# Substitutions in a nanobody against ribosome hibernation promoting factor

The target was ribosome hibernation promoting factor from Verrucomicrobiota.

Target sequence: MKQHDVIISGHNMELTEAIKNMVHEKAEKLFEHDDHIIRMRVELDYDTHNSSHQAEFIAKGQLEVRGNDHFASAATNDLYKSIDDMVSKLDRMLRRRSRMNKVKRKDTHPVDIPAEIPKAS

Starting nanobody, numbered sequentially rather than by an antibody scheme: EVQLLESGGGEVQPGGSLRLSCAASGFTFSKGYMSWYRQAPGKQREWVSVILDDGSTMYAESVKGRFTISRDNAKNTLYLQMSSLRAEDTAVYYCAKAVYTGDYRPEYWGQGTLVTVKP

Backbone model:
Amino acid sequence: MKQHDVIISGHNMELTEAIKNMVHEKAEKLFEHDDHIIRMRVELDYDTHNSSHQAEFIAKGQLEVRGNDHFASAATNDLYKSIDDMVSKLDRMLRRRSRMNKVKRKDTHPVDIPAEIPKAS
Amino acid sequence: EVQLLESGGGEVQPGGSLRLSCAASGFTFSKGYMSWYRQAPGKQREWVSVILDDGSTMYAESVKGRFTISRDNAKNTLYLQMSSLRAEDTAVYYCAKAVYTGDYRPEYWGQGTLVTVKP
């Protein structure tokens, strides 16, 4: 089923249905880009500690992709822009991963990556 | 060459605290993702926390509010302050550095430091 696992949390702000819907819309583009995404976690925060300057909306994202995690954050004075900037960073990371997959196809012996055991130096 | 060395593990009672350290060398410390992972006996390694190049942090749901990731760029050291420890936190803890050149998995890992929370 195509119901994607997107987990949204908010700190110092209310998560309205409009905000949740917008996050889901932006996340959908990422899931369409890469079938290997397992879960996306989004944390939204309103930072008032910057009281001598304009307050900021912080959007943090984690993509759990098979064997890999991708992380990004953005902070601006506009929640929508912060979410969009964070998602754009994750999207660029996915595109770079796609290019690496093409390189591995040319090389029939992909580089070994320590998955679940520490790499011995 | 990149080297990561964890320390600070040990035995602690439930509700106790520990601070893990990860001494790093061989790269520009302030410009990469640094993260903590853990692996309990017989389980897959799981992500715990990350600190990004802009100082942003994220935490796995199971440790939010109890663990704090930080780093000291002058000492090239990553920290994980663990509080309110539970039996479920027993694991070998690893610090990791990701190489962002199209490979999205952490490329460099430390040897790990064992944290045991005794009932």
């Amino acid at each position: 089923m195509k119901q994607h696992d997107v987990i949204i949390s908010g700190h110092n702000m209310e998560l309205t249905e409009a905000i949740k819907n917008m996050v889901h819309e932006k996340a959908e583009k990422l899931f369409e880009h890469d079938d290997h995404i397992i879960r996306m976690r989004v944390e939204l925060d309103y930072d008032t500690h910057n009281s001598s300057h304009q307050a900021e909306f912080i959007a943090k994202g984690q993509l759990e992709v098979r064997g890999n995690d991708h992380f990004a954050s953005a902070a601006t004075n506009d929640l929508y822009k912060s979410i969009d900037d964070m998602v754009s960073k994750l999207d660029r990371m996915l595109r770079r991963r796609s290019r690496m997959n093409k390189v591995k196809r040319k090389d029939t012996h992909p580089v070994d990556i320590p998955a679940e055991i520490p790499k011995a130096s | 060459e990149v080297q990561l060395l964890e320390s600070g593990g040990g035995e602690v009672q439930p509700g106790g605290s520990l601070r893990l350290s990860c001494a790093a060398s061989g790269f520009t410390f302030s410009k990469g993702y640094m993260s903590w992972y853990r692996q309990a006996p017989g389980k897959q390694r799981e992500w715990v926390s990350v600190i990004l190049d802009d100082g942003s942090t994220m935490y796995a749901e199971s440790v939010k509010g109890r663990f704090t990731i930080s780093r000291d760029n002058a000492k090239n050291t990553l920290y994980l302050q663990m509080s309110s420890l539970r039996a479920e936190d027993t694991a070998v803890y690893y610090c990791a550095k990701a190489v962002y050149t199209g490979d999205y998995r952490p490329e460099y890992w430390g040897q790990g430091t064992l944290v045991t929370v005794k009932p």

All structures and binding effects here were predicted by computation, not measured in a laboratory.

## M58Q/G102M/R105T

Binder M58 lay against target K60, G61 and Q62, while G102 grazed target R96 and R105 rested on target N68. Once M58Q/G102M/R105T was introduced, the binder was predicted to bind more loosely. No reliable pose emerged, so the cause stayed open, and the starting sequence remained the working design.

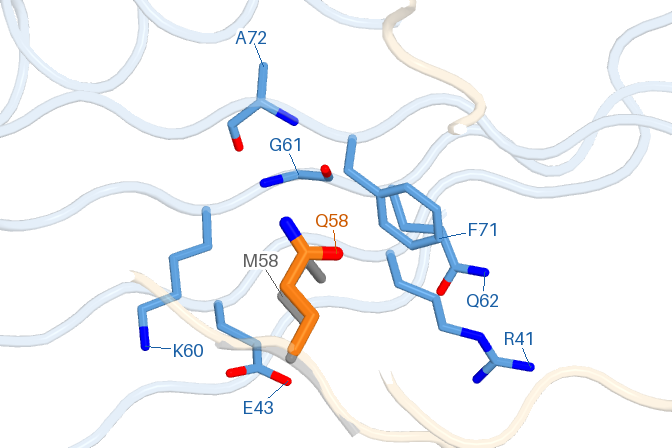
M58Q on the earlier pose near target K60, G61 and Q62, with the old side chain gray, the new one orange and target residues blue. The close-ups each come from a single predicted structure, whose polar contacts are dashed; the discussion ignores those that don't recur across predictions.

## V50L/Y104N

Binder V50 touched target F71, and Y104 in CDR3 touched target H70 and M93. Owing to V50L/Y104N, the modelled complex weakened. Its geometry was uncertain, but leucine may have fitted the F71 ring less well than valine.

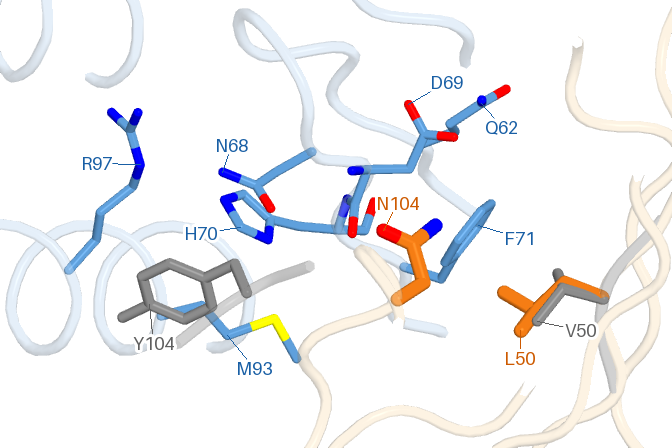
V50L/Y104N on the earlier pose, near target H70, F71 and M93.

## F29V/Y33I/R105Y

In the binder, F29 had no lasting contact, Y33 leaned on target F71, and R105 met target N68. For F29V/Y33I/R105Y, the predicted verdict was favorable, and this became the working design. The pose shifted, with I33 still on F71 and neither V29 nor Y105 steadily engaged. Isoleucine may have suited the ring better, though no candidate separated these substitutions.

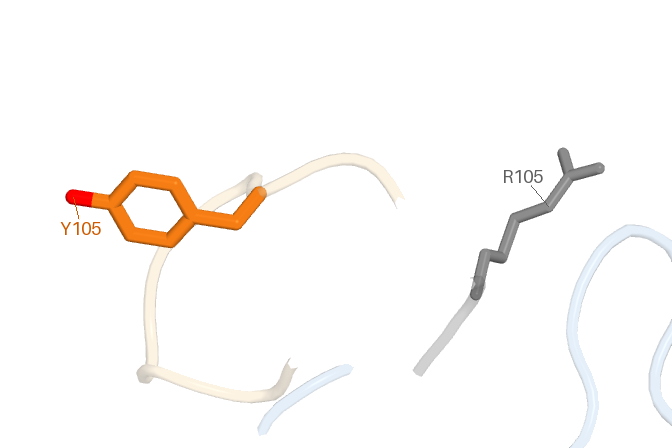
R105Y, with the old binder laid onto the new pose and no target residue close enough to draw.

## S56D/Y100D

Binder S56 sat against target K60, and Y100 brushed target M93. The S56D/Y100D candidate seemed, in the prediction, to bind less strongly than the working design. It had no dependable pose. Aspartate beside lysine looked attractive, but stripping water from either new carboxylate may have cost more than it returned.

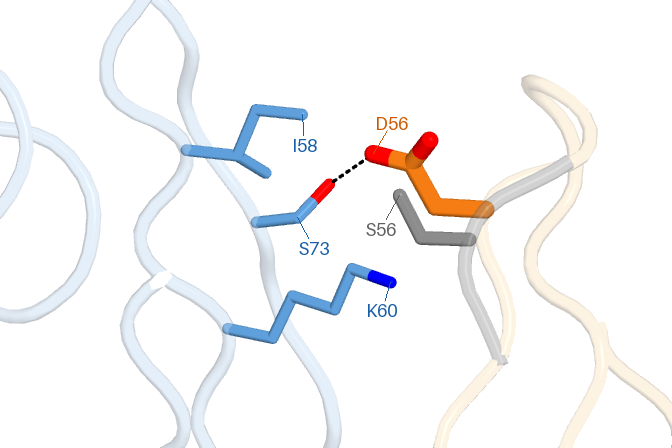
S56D beside target I58, K60 and S73.

## V50M/S56D

In CDR2, V50 contacted target F71 and S56 contacted target K60. With V50M/S56D in place, the binder was predicted to bind far more loosely. The pose was unresolved. Methionine may have crowded F71, although S56D could also have contributed.

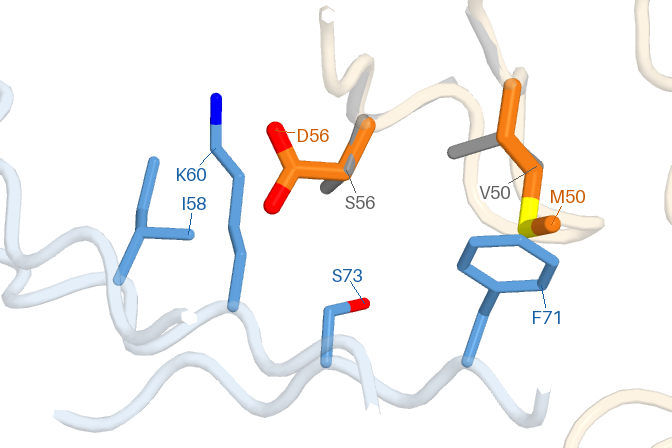
V50M/S56D on the earlier pose, near target K60, F71 and S73.

## T101D/E107S

Binder T101 had no stable partner, and E107 just reached target N68. With T101D/E107S, the computed complex held about as before, and neither substitution was kept. D101 grazed target R96 and S107 hydrogen-bonded to N68, but these contacts brought no clear net gain.

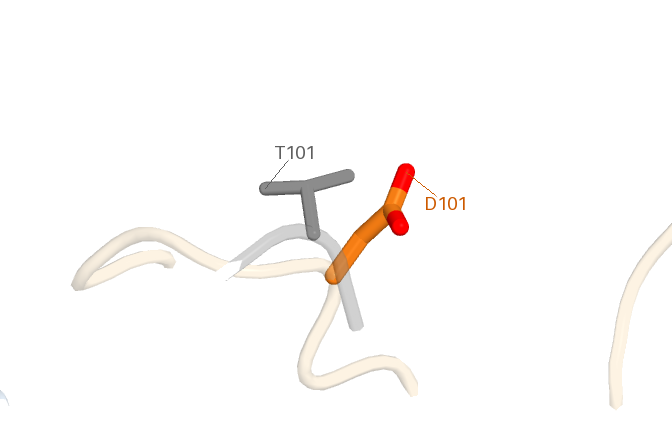
T101D, with no target residue near enough to draw.

## M58N/Y104F/E107N

Binder M58 now spanned target R41, K60, G61 and Q62, Y104 lay on target M100, and E107 skimmed target N68. Looking at M58N/Y104F/E107N, the predicted verdict was strongly unfavorable. No trustworthy pose was found. Short, polar asparagine plausibly failed to replace methionine's broad packing, though its effect was not isolated.

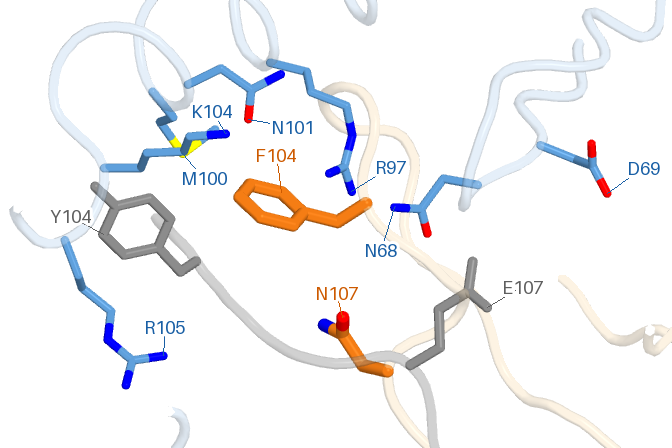
Y104F/E107N on the earlier pose, near target N68, R97 and M100.

## I33V/M58Y

Binder I33 touched target F71, and M58 covered the target strand around G61. The I33V/M58Y candidate appeared in the model to bind far less strongly than the working design. Its placement was uncertain. Valine may have left a gap, or the rigid tyrosine may have fitted the strand poorly.

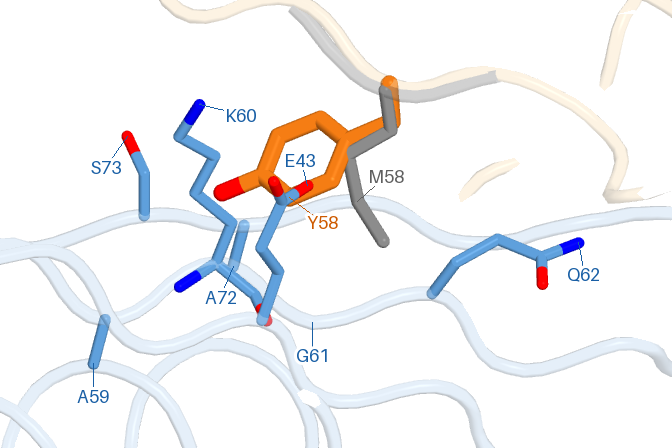
M58Y on the earlier pose, near target E43, K60, G61 and Q62.

## V50M/Y100V/G102R

Binder V50 met target F71, Y100 grazed target M93, and G102 lightly touched target R96 and M100. Once V50M/Y100V/G102R was made, predicted binding became far looser. There was no reliable pose to inspect, but crowding at F71 and repulsion between the new arginine and R96 were both plausible.

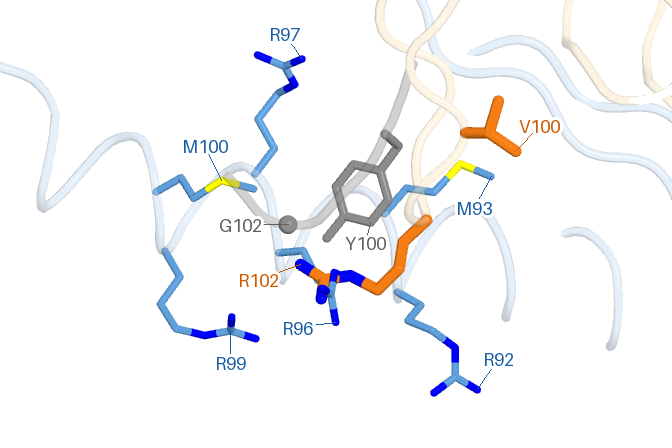
Y100V/G102R on the earlier pose, near target M93, R96 and M100.

## I33M/M58Y

Binder I33 rested on target F71, and M58 on target R41 and K60 through Q62. Owing to I33M/M58Y, the modelled complex weakened greatly and had no settled pose. Both M58Y candidates had now fared badly, which cast suspicion on tyrosine, but both also altered position 33.

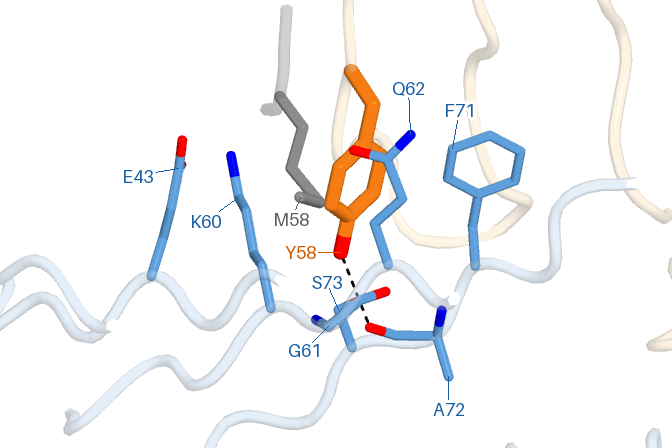
M58Y among target E43, K60, G61 and Q62.

## V50A/L52V

Binder V50 and L52 shared target F71, with L52 extending to target A72 and S73. The computed verdict on V50A/L52V was strongly unfavorable. No pose was convincing. Shortening both side chains probably removed hydrophobic packing around the ring.

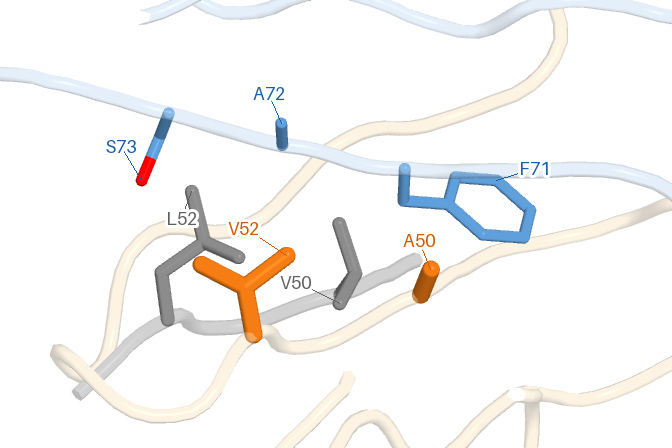
V50A/L52V beside target F71, A72 and S73.

## A98N

Binder A98, near the start of CDR3, had no persistent contact. The A98N candidate was predicted to bind about as strongly as the working design and was set aside. In a shifted pose, N98 brushed target D69 and F71 while binder M58 reached target E43, apparently too little to matter.

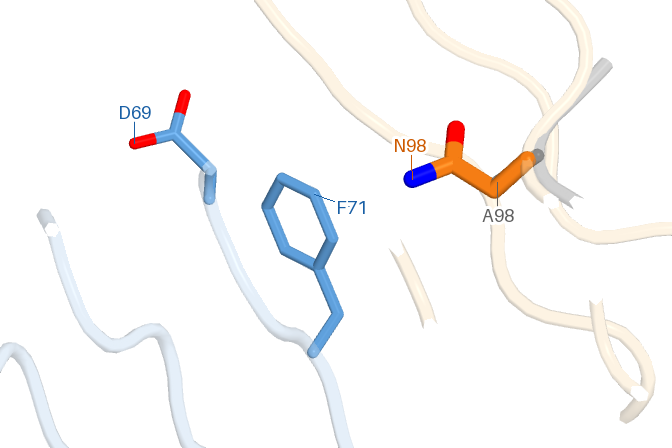
A98N near target D69 and F71.

## M58W

Binder M58 stretched over target R41, K60, G61 and Q62. With M58W alone, the binder was expected to bind far more loosely. No credible pose remained. Together with the glutamine, asparagine and tyrosine candidates, this suggested that the site preferred a slender, flexible, nonpolar side chain.

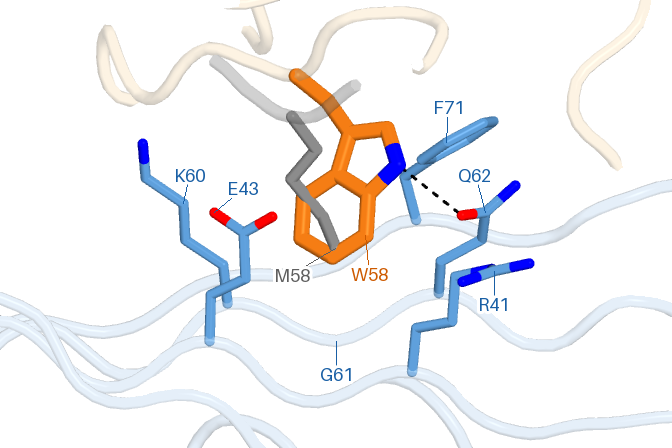
M58W among target R41, E43, K60, G61 and Q62.

## Y104G

Binder Y104 leaned on target M100. After Y104G, the modelled complex stayed about as stable, and the working design kept its tyrosine. The pose moved, G104 grazed target H70 and F71, and binder M58 gained target E43. The tyrosine ring seemed dispensable here, hinting that accompanying substitutions drove the earlier Y104N and Y104F losses.

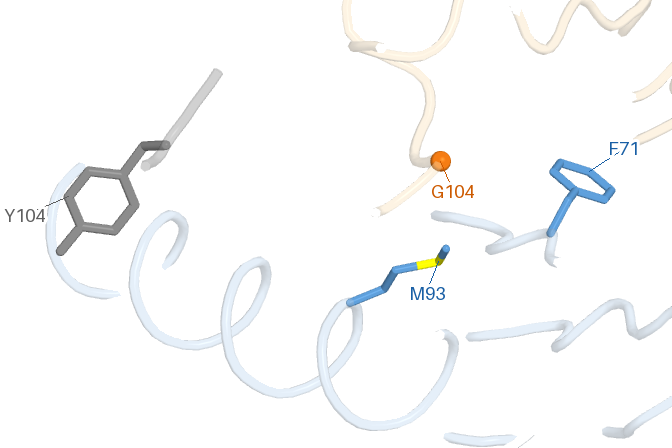
Y104G near target F71 and M93, with the old binder laid onto the new pose.

## L52I/P106R

Binder L52 covered target F71, A72 and S73, whereas P106 had no regular partner. Looking at L52I/P106R, the predicted verdict was favorable, and both were carried forward.

I52 retained F71 and A72, and R106 made no steady contact. As the pose shifted, binder Y100 hydrogen-bonded to target H70, M58 reached target E43, and Y37 moved its hydrogen bond to the backbone of target D69. Either the branching of isoleucine or the loop's release from proline could have reseated the binder.

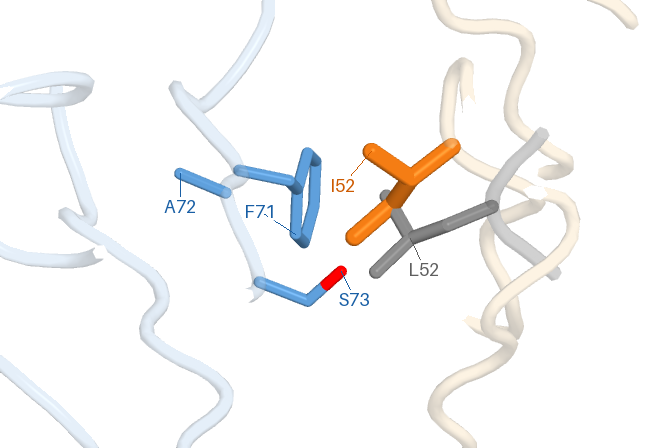
L52I beside target F71, A72 and S73.

## K31T/A98N

Binder K31 had no lasting contact, while A98 now grazed target N68. In the prediction, K31T/A98N seemed to bind more strongly than the working design, which it replaced.

T31 stayed unengaged, but N98 hydrogen-bonded to the backbone of target D69, and binder Y37 regained its original bond to D69. A98N had been neutral earlier, so the intervening pose change may have aligned its amide with that backbone. A contribution from K31T could not be excluded.

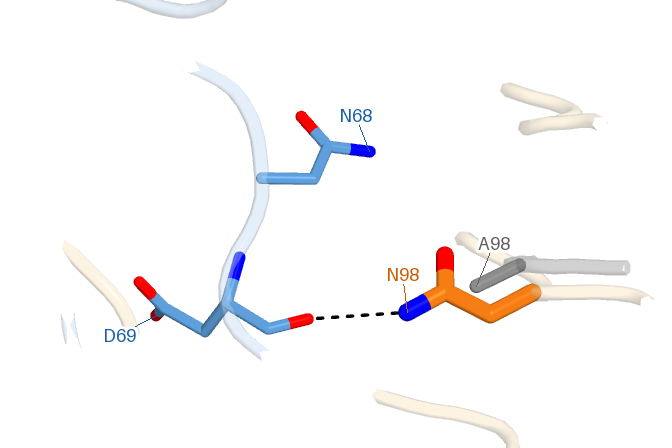
A98N beside target N68 and D69.

## E107S

Binder E107 now lay against target N68 and hydrogen-bonded to it. Once E107S was introduced, the binder was predicted to bind more tightly, and the substitution was kept.

S107 preserved the hydrogen bond while the pose shifted. Binder D103 traded a salt bridge with target R99 for a backbone-to-backbone bond with target R97, and binder Y104 gained packing and a hydrogen bond with R97. The shorter serine may have let CDR3 settle along this target loop. Its earlier neutral showing came alongside T101D and in a different background, either of which could have masked a benefit.

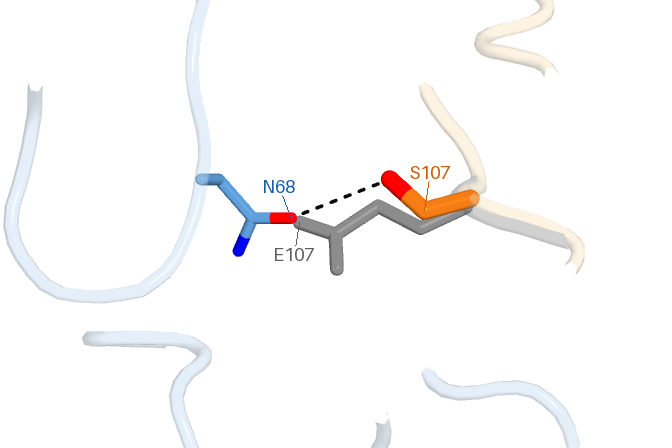
E107S beside target N68, with the old binder laid onto the new pose.

## The final design

The best design carried F29V/K31T/Y33I/L52I/A98N/R105Y/P106R/E107S. It had a confidently modelled interface and was predicted to bind far better than the start.

Final sequence: EVQLLESGGGEVQPGGSLRLSCAASGFTVSTGIMSWYRQAPGKQREWVSVIIDDGSTMYAESVKGRFTISRDNAKNTLYLQMSSLRAEDTAVYYCAKNVYTGDYYRSYWGQGTLVTVKP

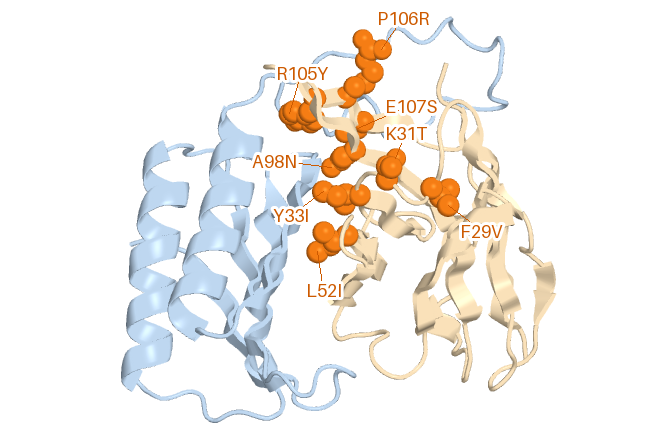
The final complex, with the target pale blue, the binder pale orange and substituted side chains as orange spheres.

## What the predictions favored

The predictions favored a close hydrophobic fit around target F71, supplied by binder I33, W47, V50 and I52, with flexible M58 across target K60 through Q62. Polar groups bordered this patch: binder Y37 and N98 bonded to target D69, D54 and S56 to target S73, and K64 formed a salt bridge with target E43.

In CDR3, they favored Y100 against target H70, a small hydrogen-bonding residue at 107 for target N68, and backbone pairing with target R97 and R99. Binder Y105, unengaged when introduced, ended up sharing in that pairing and packing against target N68 and H70.

The changes to avoid were polar or aromatic replacements for binder M58, resizing V50, aspartate at 56 and loss of Y100. Only M58W was tested alone, so the other warnings rested on combined substitutions.